Student: How does a small helical protein grip a site where exposed hydrophobic side chains lie beside a polar loop and the edge of a strand? The target is a bHLH domain-containing protein from Lupinus angustifolius, and the binder is an 87-residue minibinder.

Target sequence: MTSIPIPSPSSSSSSKGNSNTRKRERERCLKMTHMYNHLQATVPGLFPKASREMIVNKTIEYIKELEEKKQKLEELKDSMLQSTTTSTNCSLKLSISTNNVAFFGIQSLHQPGSITLIFKVFFKHQAQILSANVSVNQGILILAITALSHRSDLTQCFVETKKEIMDIK

Starting binder: SQKLAKEEFEELAEKYGGDDGADKEALREMFKNMPKNDLAALLIAYFEIEDNILEEAAKGKLSKEEAEKRLKQVEAVLEVLQERIEQ

In silico complex, binder last:
């Protein structure tokens, strides 16, 4: 995310007098003008002839909107990095790493053909199974699968895989 | 991970996949005492082999007739692996 321009020199600043006060005032005015022009060029909703007060207010509003959007995206990202879904007959823990790899921990009632169907779901979604550990104990199926996504939308790939596995009867 | 090389697949396919799975009973005996994790690794590897045969046929690197023959052999192995892993 590109950094948001700092909209104002609102911080408490003091300038010392110097032997060329007129030159320093002109440099300060030009600096302020450059800052306002930069904000006007980068902040949406600012058009020609906006007052400096309007520029500052719209910049603050825009920053708040970006902060809210960032918060929503972080909440979505966190919910996608680690998730567990449980139904009557199945629970699935999905953990997504940053290297296009995810871990699926699956526990369900074992029904004939379910292991094969689950593997085929991975192939359908272009999720390459790197390793699989299979255990059936007292009618309970436990699968631990590590998979690599070949899709550019890797999080969606693993989420669709999880959803389809949970939909197996 | 795929544990069988292409050469090992061709050897298995020639040995057990001649007719319409005529030697499925031999395959069942071969896999009879194999642990589930080894069956899973083979099943995954043979699904990958199946996909590769289809891709090569689509690219014209394998004739349709040769692809069908190899697919029939792979399907016989897959059927037995699927039976065993689900037991």
């Amino acid at each position: 995310m590109t950094s948001i321009p700092i909209p104002s020199p609102s911080s408490s600043s003091s300038s010392k007098g110097n032997s060329n006060t007129r030159k320093r005032e002109r440099e300060r005015c030009l600096k302020m003008t450059h800052m306002y022009n930069h904000l006007q060029a980068t902040v949406p909703g600012l058009f020609p002839k906006a007052s400096r007060e309007m520029i500052v207010n719209k910049t603050i509003e825009y920053i708040k909107e970006l902060e809210e959007k960032k918060q929503k995206l972080e909440e979505l990202k966190d919910s996608m990095l680690q998730s567990t879904t449980t139904s009557t007959n199945c629970s699935l823990k999905l953990s997504i790493s940053t290297n296009n790899v995810a871990f699926f921990g699956i526990q369900s009632l074992h029904q004939p053909g379910s292991i094969t169907l689950i593997f085929k779901v991975f192939f359908k979604h272009q999720a390459q199974i790197l390793s699989a550990n299979v255990s059936v104990n007292q009618g309970i199926l436990i699968l631990a699968i590590t998979a690599l996504s070949h899709r550019s939308d890797l999080t969606q790939c693993f989420v669709e895989t999880k959803k389809e596995i949970m939909d197996i009867k | 991970s795929q544990k069988l090389a292409k050469e090992e697949f061709e050897e298995l396919a020639e040995k057990y996949g001649g007719d319409d799975g005529a030697d499925k009973e031999a395959l069942r005996e071969m896999f009879k005492n194999m642990p589930k994790n080894d069956l899973a690794a083979l099943l995954i590897a043979y699904f990958e082999i199946e996909d590769n045969i289809l891709e090569e046929a689509a690219k014209g690197k394998l004739s349709k007739e040769e692809a069908e023959k190899r697919l029939k052999q792979v399907e016989a192995v897959l059927e037995v692996l699927q039976e065993r892993i689900e037991q």

Tutor: It has to cover the greasy surface while giving any polar groups it buries a partner. In the starting pose, the binder's third helix lies across the target's Phe119 and Phe123 and reaches the strand at Asn133 and Val134, while its fourth helix meets the loop around the target's Gly113. Every structure and outcome here comes from a model's prediction, not from an experiment.

Student: Each step is compared with the reference, the best design so far. What does Asn37→Pro do in the binder's third helix?

Tutor: It is strongly disfavored by the calculation, and no reliable pose emerges. Asn37 hydrogen-bonds to the target's Asn133 and to the backbone of Val134. Proline cannot supply those bonds and may also strain the helix. The starting design remains the reference.

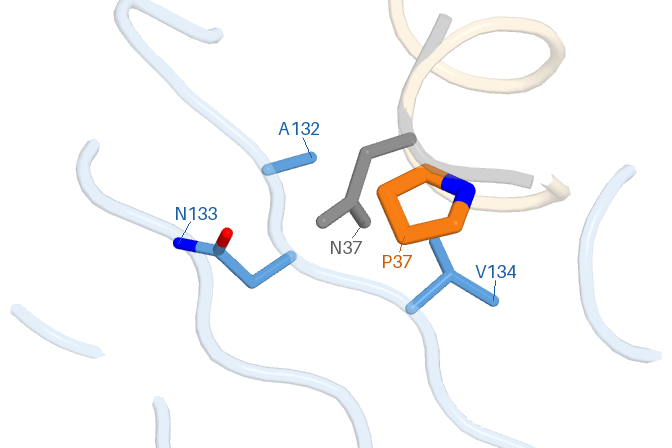
Asn37→Pro laid onto the earlier pose near Ala132, Asn133 and Val134, with the old side chain gray, the new one orange and target residues blue. Each close-up shows one of several predicted models, with close polar atoms joined by dashes; some don't hold up in repeat predictions, and the text doesn't count them.

Student: And Asn37→Gln/Ile44→Phe?

Tutor: The pair underperforms badly in silico, leaving the pose uncertain, and is dropped. Glutamine keeps the amide but extends its reach. Phenylalanine adds bulk where the binder's Ile44 nestles against the target's Phe119, Phe123 and Ile129. Either substitution could be responsible.

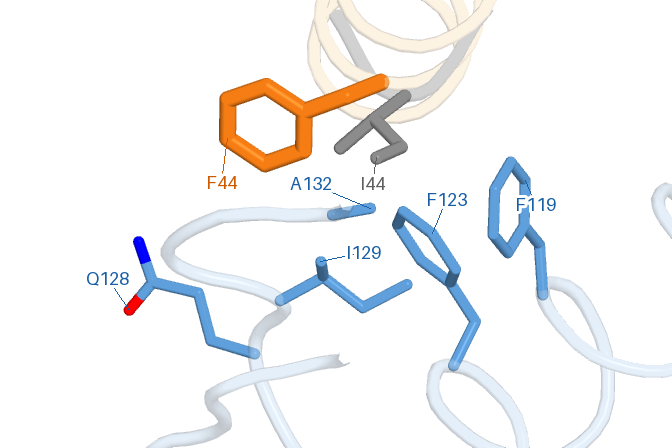
Ile44→Phe laid onto the earlier pose beside the target's Phe119, Phe123 and Ile129.

Student: What about Ile44→Met alone?

Tutor: It is predicted to destabilize the complex severely, so isoleucine stays. The model cannot place this variant with confidence. Methionine is hydrophobic too, but it is unbranched and flexible, which suggests that this patch needs a particular shape.

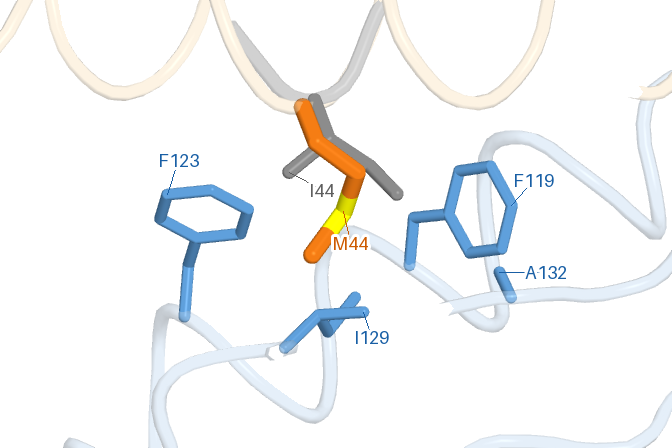
Ile44→Met laid onto the earlier pose near the target's Phe119, Phe123 and Ile129.

Student: How does Glu86→Asp fare in the fourth helix?

Tutor: It outperforms the reference in silico and is carried forward. Glu86 hydrogen-bonds to the target's His110 and Thr116 and to the backbone of Gly113, Ile115 and Thr116. Asp86 keeps the Gly113 bond and rests against Pro112. Losing hydrogen bonds hardly explains a gain, though a shorter side chain may cost less to hold still.

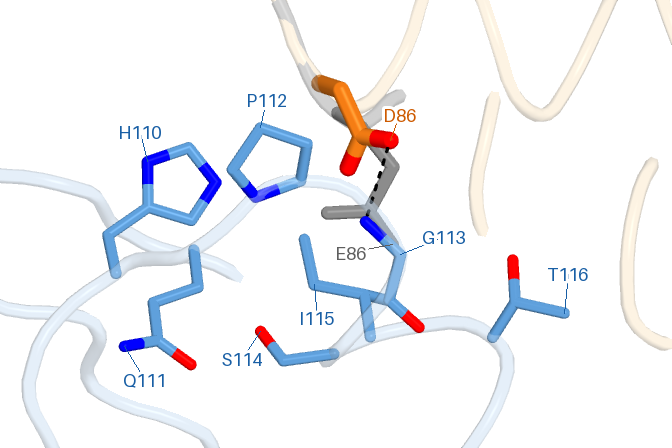
Glu86→Asp beside the target's His110, Pro112, Gly113 and Thr116.

Student: What happens with Ile44→Leu?

Tutor: This variant is predicted to bind more weakly and is set aside. It adopts a different pose, in which leucine touches the target's Phe119 and Ile129 but no longer Phe123. The two residues are isomers, so the position of the branch probably matters.

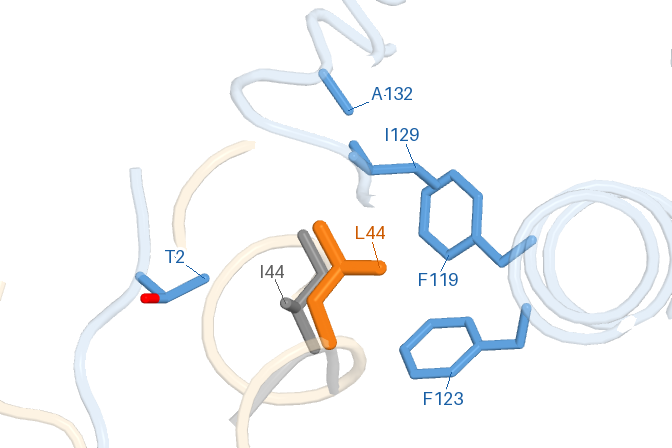
Ile44→Leu, with the old binder laid onto the new pose, near the target's Phe119, Phe123 and Ile129.

Student: And Glu8→Tyr/Lys36→Arg?

Tutor: Together they are expected to enhance affinity, and both enter the reference. The pose shifts. In the preceding reference, Lys36 touches only the target's Val136, whereas Arg36 also reaches Val134, plausibly by laying its long side chain along the strand. Position 8, in the binder's first helix, has no lasting target contact either way. Still, neither substitution can be credited alone.

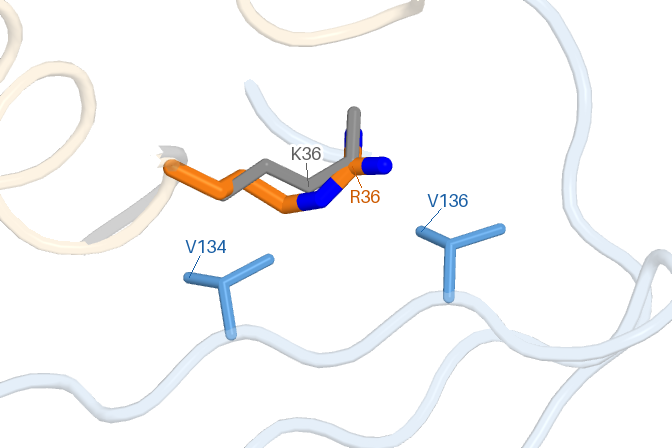
Lys36→Arg beside the target's Val134 and Val136.

Student: What does Ala5→Gly do in the first helix?

Tutor: The calculation is essentially indifferent, and alanine stays. Neither residue makes steady contact with the target, although the pose moves. Glycine usually loosens a helix, but no cost shows here.

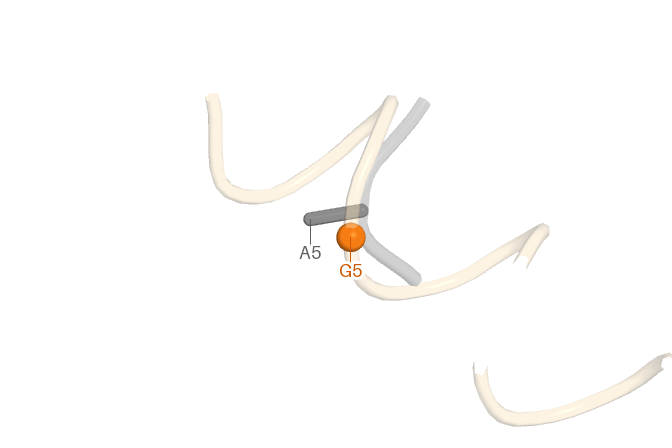
Ala5→Gly, with no target residue close enough to be drawn.

Student: How about Phe47→Arg in the third helix?

Tutor: That is expected to reduce affinity sharply, and it is discarded. The binder's Phe47 lies against the target's Thr116, Phe119, Lys120 and Phe123, while the arginine variant has no trustworthy pose. A positive charge probably sits poorly between aromatic rings and a lysine.

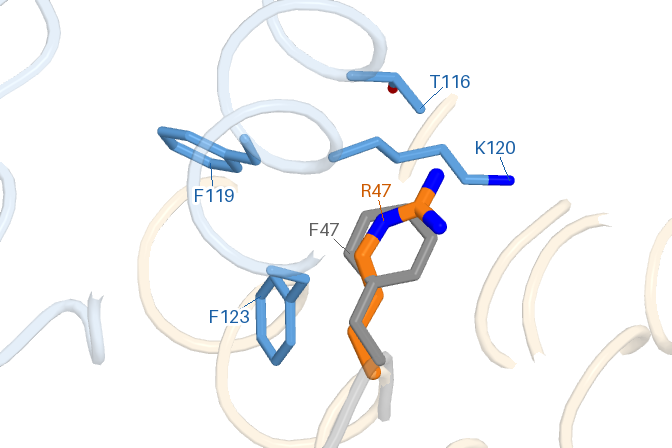
Phe47→Arg laid onto the earlier pose among the target's Thr116, Phe119, Lys120 and Phe123.

Student: And Leu43→Met/Gln82→Glu?

Tutor: Predicted affinity is about unchanged, so the reference holds. In a shifted pose, Met43 keeps leucine's contact with the target's Phe119 and adds Thr116. Glu82, in the fourth helix, leans on Thr116 as glutamine does. The extra contact brings no net benefit.

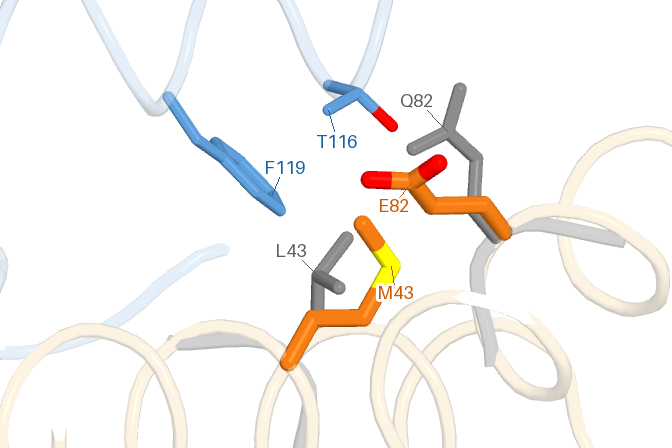
Leu43→Met/Gln82→Glu, with the old binder laid onto the new pose, near the target's Thr116 and Phe119.

Student: What comes of Arg36→Ile/Gln82→Tyr?

Tutor: The calculation disfavors it heavily and finds no dependable pose, so neither substitution is kept. Isoleucine may be too short to follow arginine along the target's Val134 and Val136, or tyrosine may crowd the area around Thr116. This step cannot separate the two.

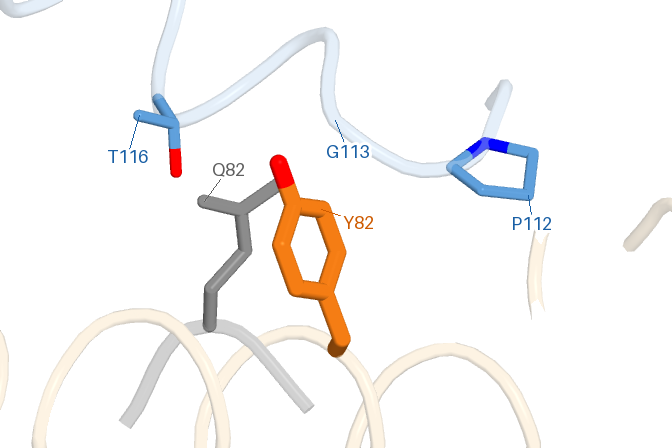
Gln82→Tyr laid onto the earlier pose near the target's Pro112, Gly113 and Thr116.

Student: And Phe9→Tyr?

Tutor: It performs on a par with the reference in silico and is not adopted. The pose shifts, but this first-helix position has no persistent target contact with or without the hydroxyl.

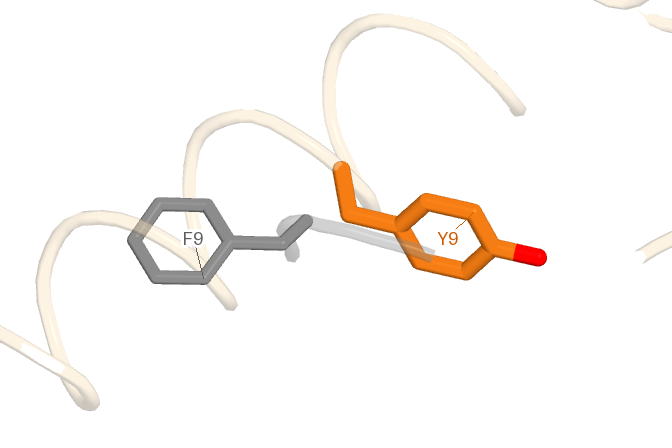
Phe9→Tyr, with no target residue near enough to be shown.

Student: What does Asp51→Gln do?

Tutor: The predicted stability of the complex hardly changes, and aspartate stays. Both residues only graze the target's Phe123 from the third helix, so charge seems unimportant at this rim. As the pose moves, the binder's Phe47 loses contact with the target's Phe119, at no evident cost.

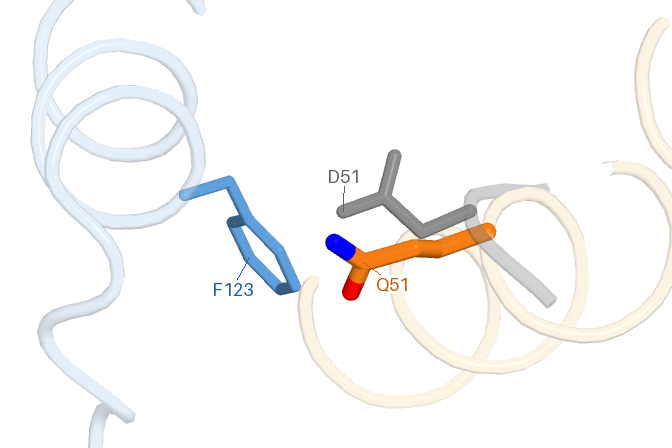
Asp51→Gln beside the target's Phe123.

Student: How does Tyr46→Ala turn out?

Tutor: It is predicted to stabilize the complex and becomes the reference. Although it sits in the third helix, neither side chain holds a target contact. The pose shifts: the binder's Asn37 regains a hydrogen bond to the target's Asn133, and the backbone of binder Asp86 forms one to target His110, while binder Gln82 leaves target Thr116. The effect looks indirect, perhaps because removing the ring lets the helices settle differently.

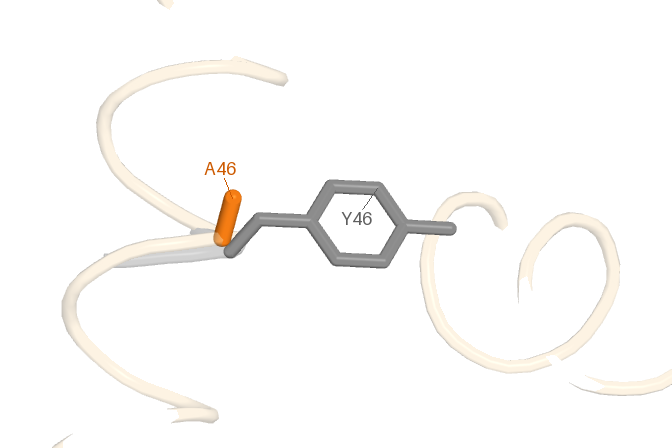
Tyr46→Ala, with no target residue within drawing distance.

Student: And Ala40→Asp?

Tutor: It is predicted to bind far more weakly, with no credible pose, so alanine is retained. Ala40 presses its methyl group from the third helix against the target's Phe119. A carboxylate there would probably be both crowded and stripped of water.

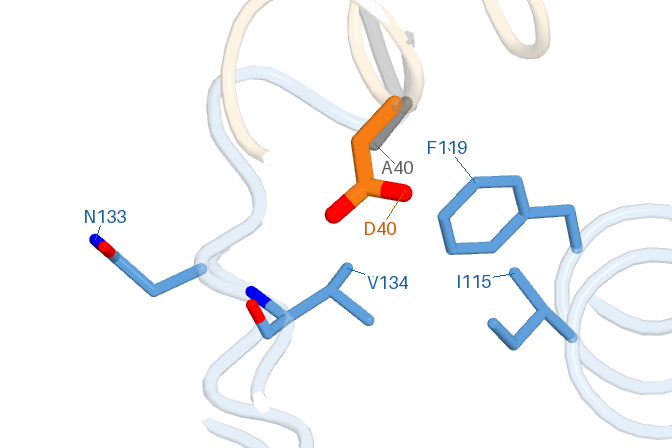
Ala40→Asp laid onto the earlier pose near the target's Ile115, Phe119, Asn133 and Val134.

Student: What about Ile44→Trp?

Tutor: It underperforms by a wide margin in silico and is not kept. Tryptophan retains the contacts with the target's Phe119, Phe123 and Ile129 and adds Phe122 and Gln128. The binder's Leu43 and Asp51 also gain contact, with target Thr116 and Phe123 respectively. However, binder Asn37 loses its bond to target Asn133, and binder Phe47 leaves target Thr116. The large ring seems to win surface at the expense of fit elsewhere.

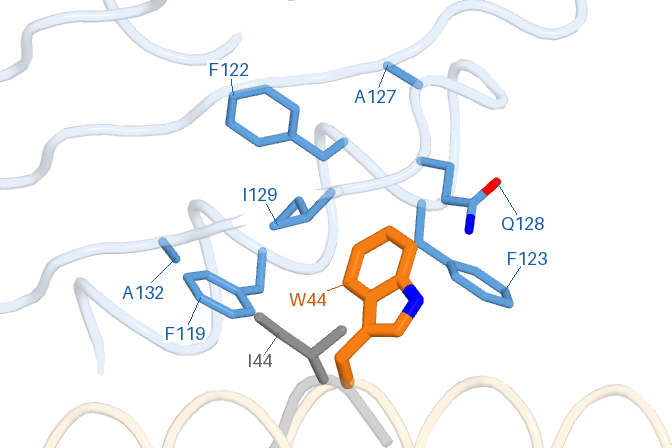
Ile44→Trp among the target's Phe119, Phe122, Phe123, Gln128 and Ile129.

Student: And Asp86→Asn?

Tutor: A large loss of affinity is expected, so aspartate stays. Asp86 hydrogen-bonds to the target's His110 and Gly113 and sits against Pro112. Asparagine, in a shifted pose, merely brushes the stretch from His110 to Thr116. Their sizes are similar, so the negative charge probably matters. A carboxylate suits the backbone NH groups exposed where a target helix begins.

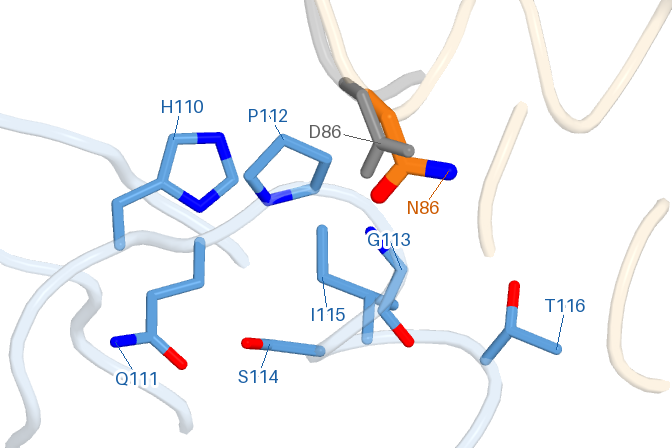
Asp86→Asn beside the target's His110, Pro112, Gly113 and Thr116.

Student: What does Leu43→Met do by itself?

Tutor: It is neither favored nor disfavored by the calculation, and leucine remains. Methionine again adds the target's Thr116 to the Phe119 contact. Either hydrophobic side chain appears adequate here.

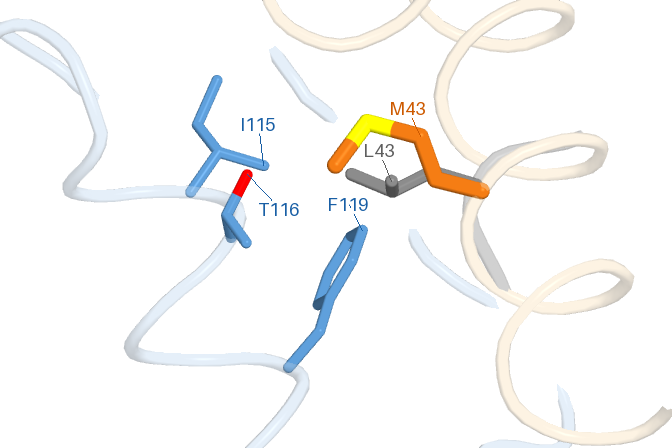
Leu43→Met near the target's Ile115, Thr116 and Phe119.

Student: And Phe47→Leu?

Tutor: It is predicted to bind about as tightly, so the reference stands. Leucine keeps the target's Lys120 and Phe123 but gives up Thr116 and Phe119, while the binder's Leu43 picks up Thr116. Taken with the arginine result, this suggests that nonpolar character matters more here than aromaticity.

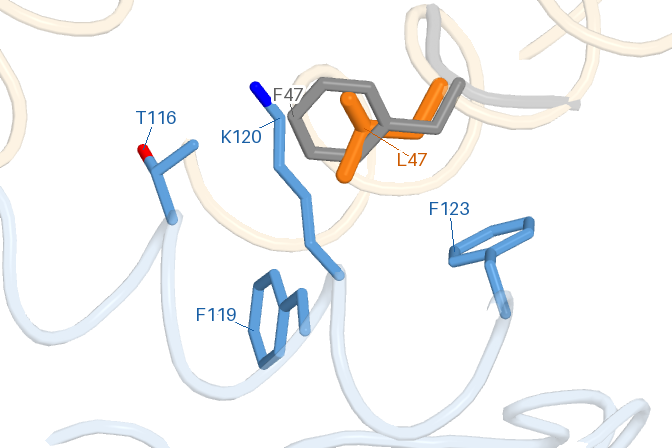
Phe47→Leu near the target's Thr116, Phe119, Lys120 and Phe123.

Student: Which design is best overall?

Tutor: The one carrying Glu8→Tyr/Lys36→Arg/Tyr46→Ala/Glu86→Asp. It far outperforms the starting design in silico, and its interface is predicted with confidence.

Its sequence is: SQKLAKEYFEELAEKYGGDDGADKEALREMFKNMPRNDLAALLIAAFEIEDNILEEAAKGKLSKEEAEKRLKQVEAVLEVLQERIDQ

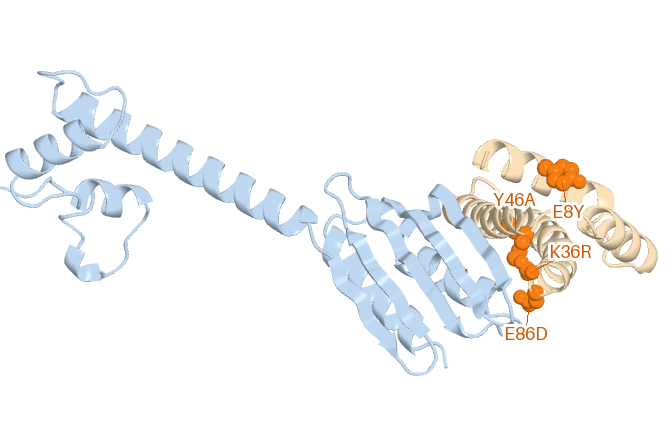
The whole final complex, with the target pale blue, the binder pale orange and the side chains that differ from the start as orange spheres.

Student: So what does this target want from a binder?

Tutor: The predictions favor a closely fitted hydrophobic face over the target's Phe119, Phe123 and Ile129. On the binder, that means a small Ala40, a branched Ile44, leucine or methionine at 43, and phenylalanine or leucine at 47. The binder's Glu48 borders target Phe123 and its Ile85 covers target Ile115, though neither is varied here.

Polar anchors flank that face. The binder's Asn37 pairs with the target's Asn133 and the Val134 backbone, and its short, charged Asp86 meets the loop from target His110 to Gly113. Arginine at binder position 36 lies along target Val134 and Val136, although its benefit is seen only together with Tyr8. Away from the contact surface, alanine is favored over tyrosine at binder position 46.

The predictions argue against aspartate at binder position 40, arginine at 47, proline at 37, asparagine at 86, and every replacement tried for Ile44, even one that touches more of the target.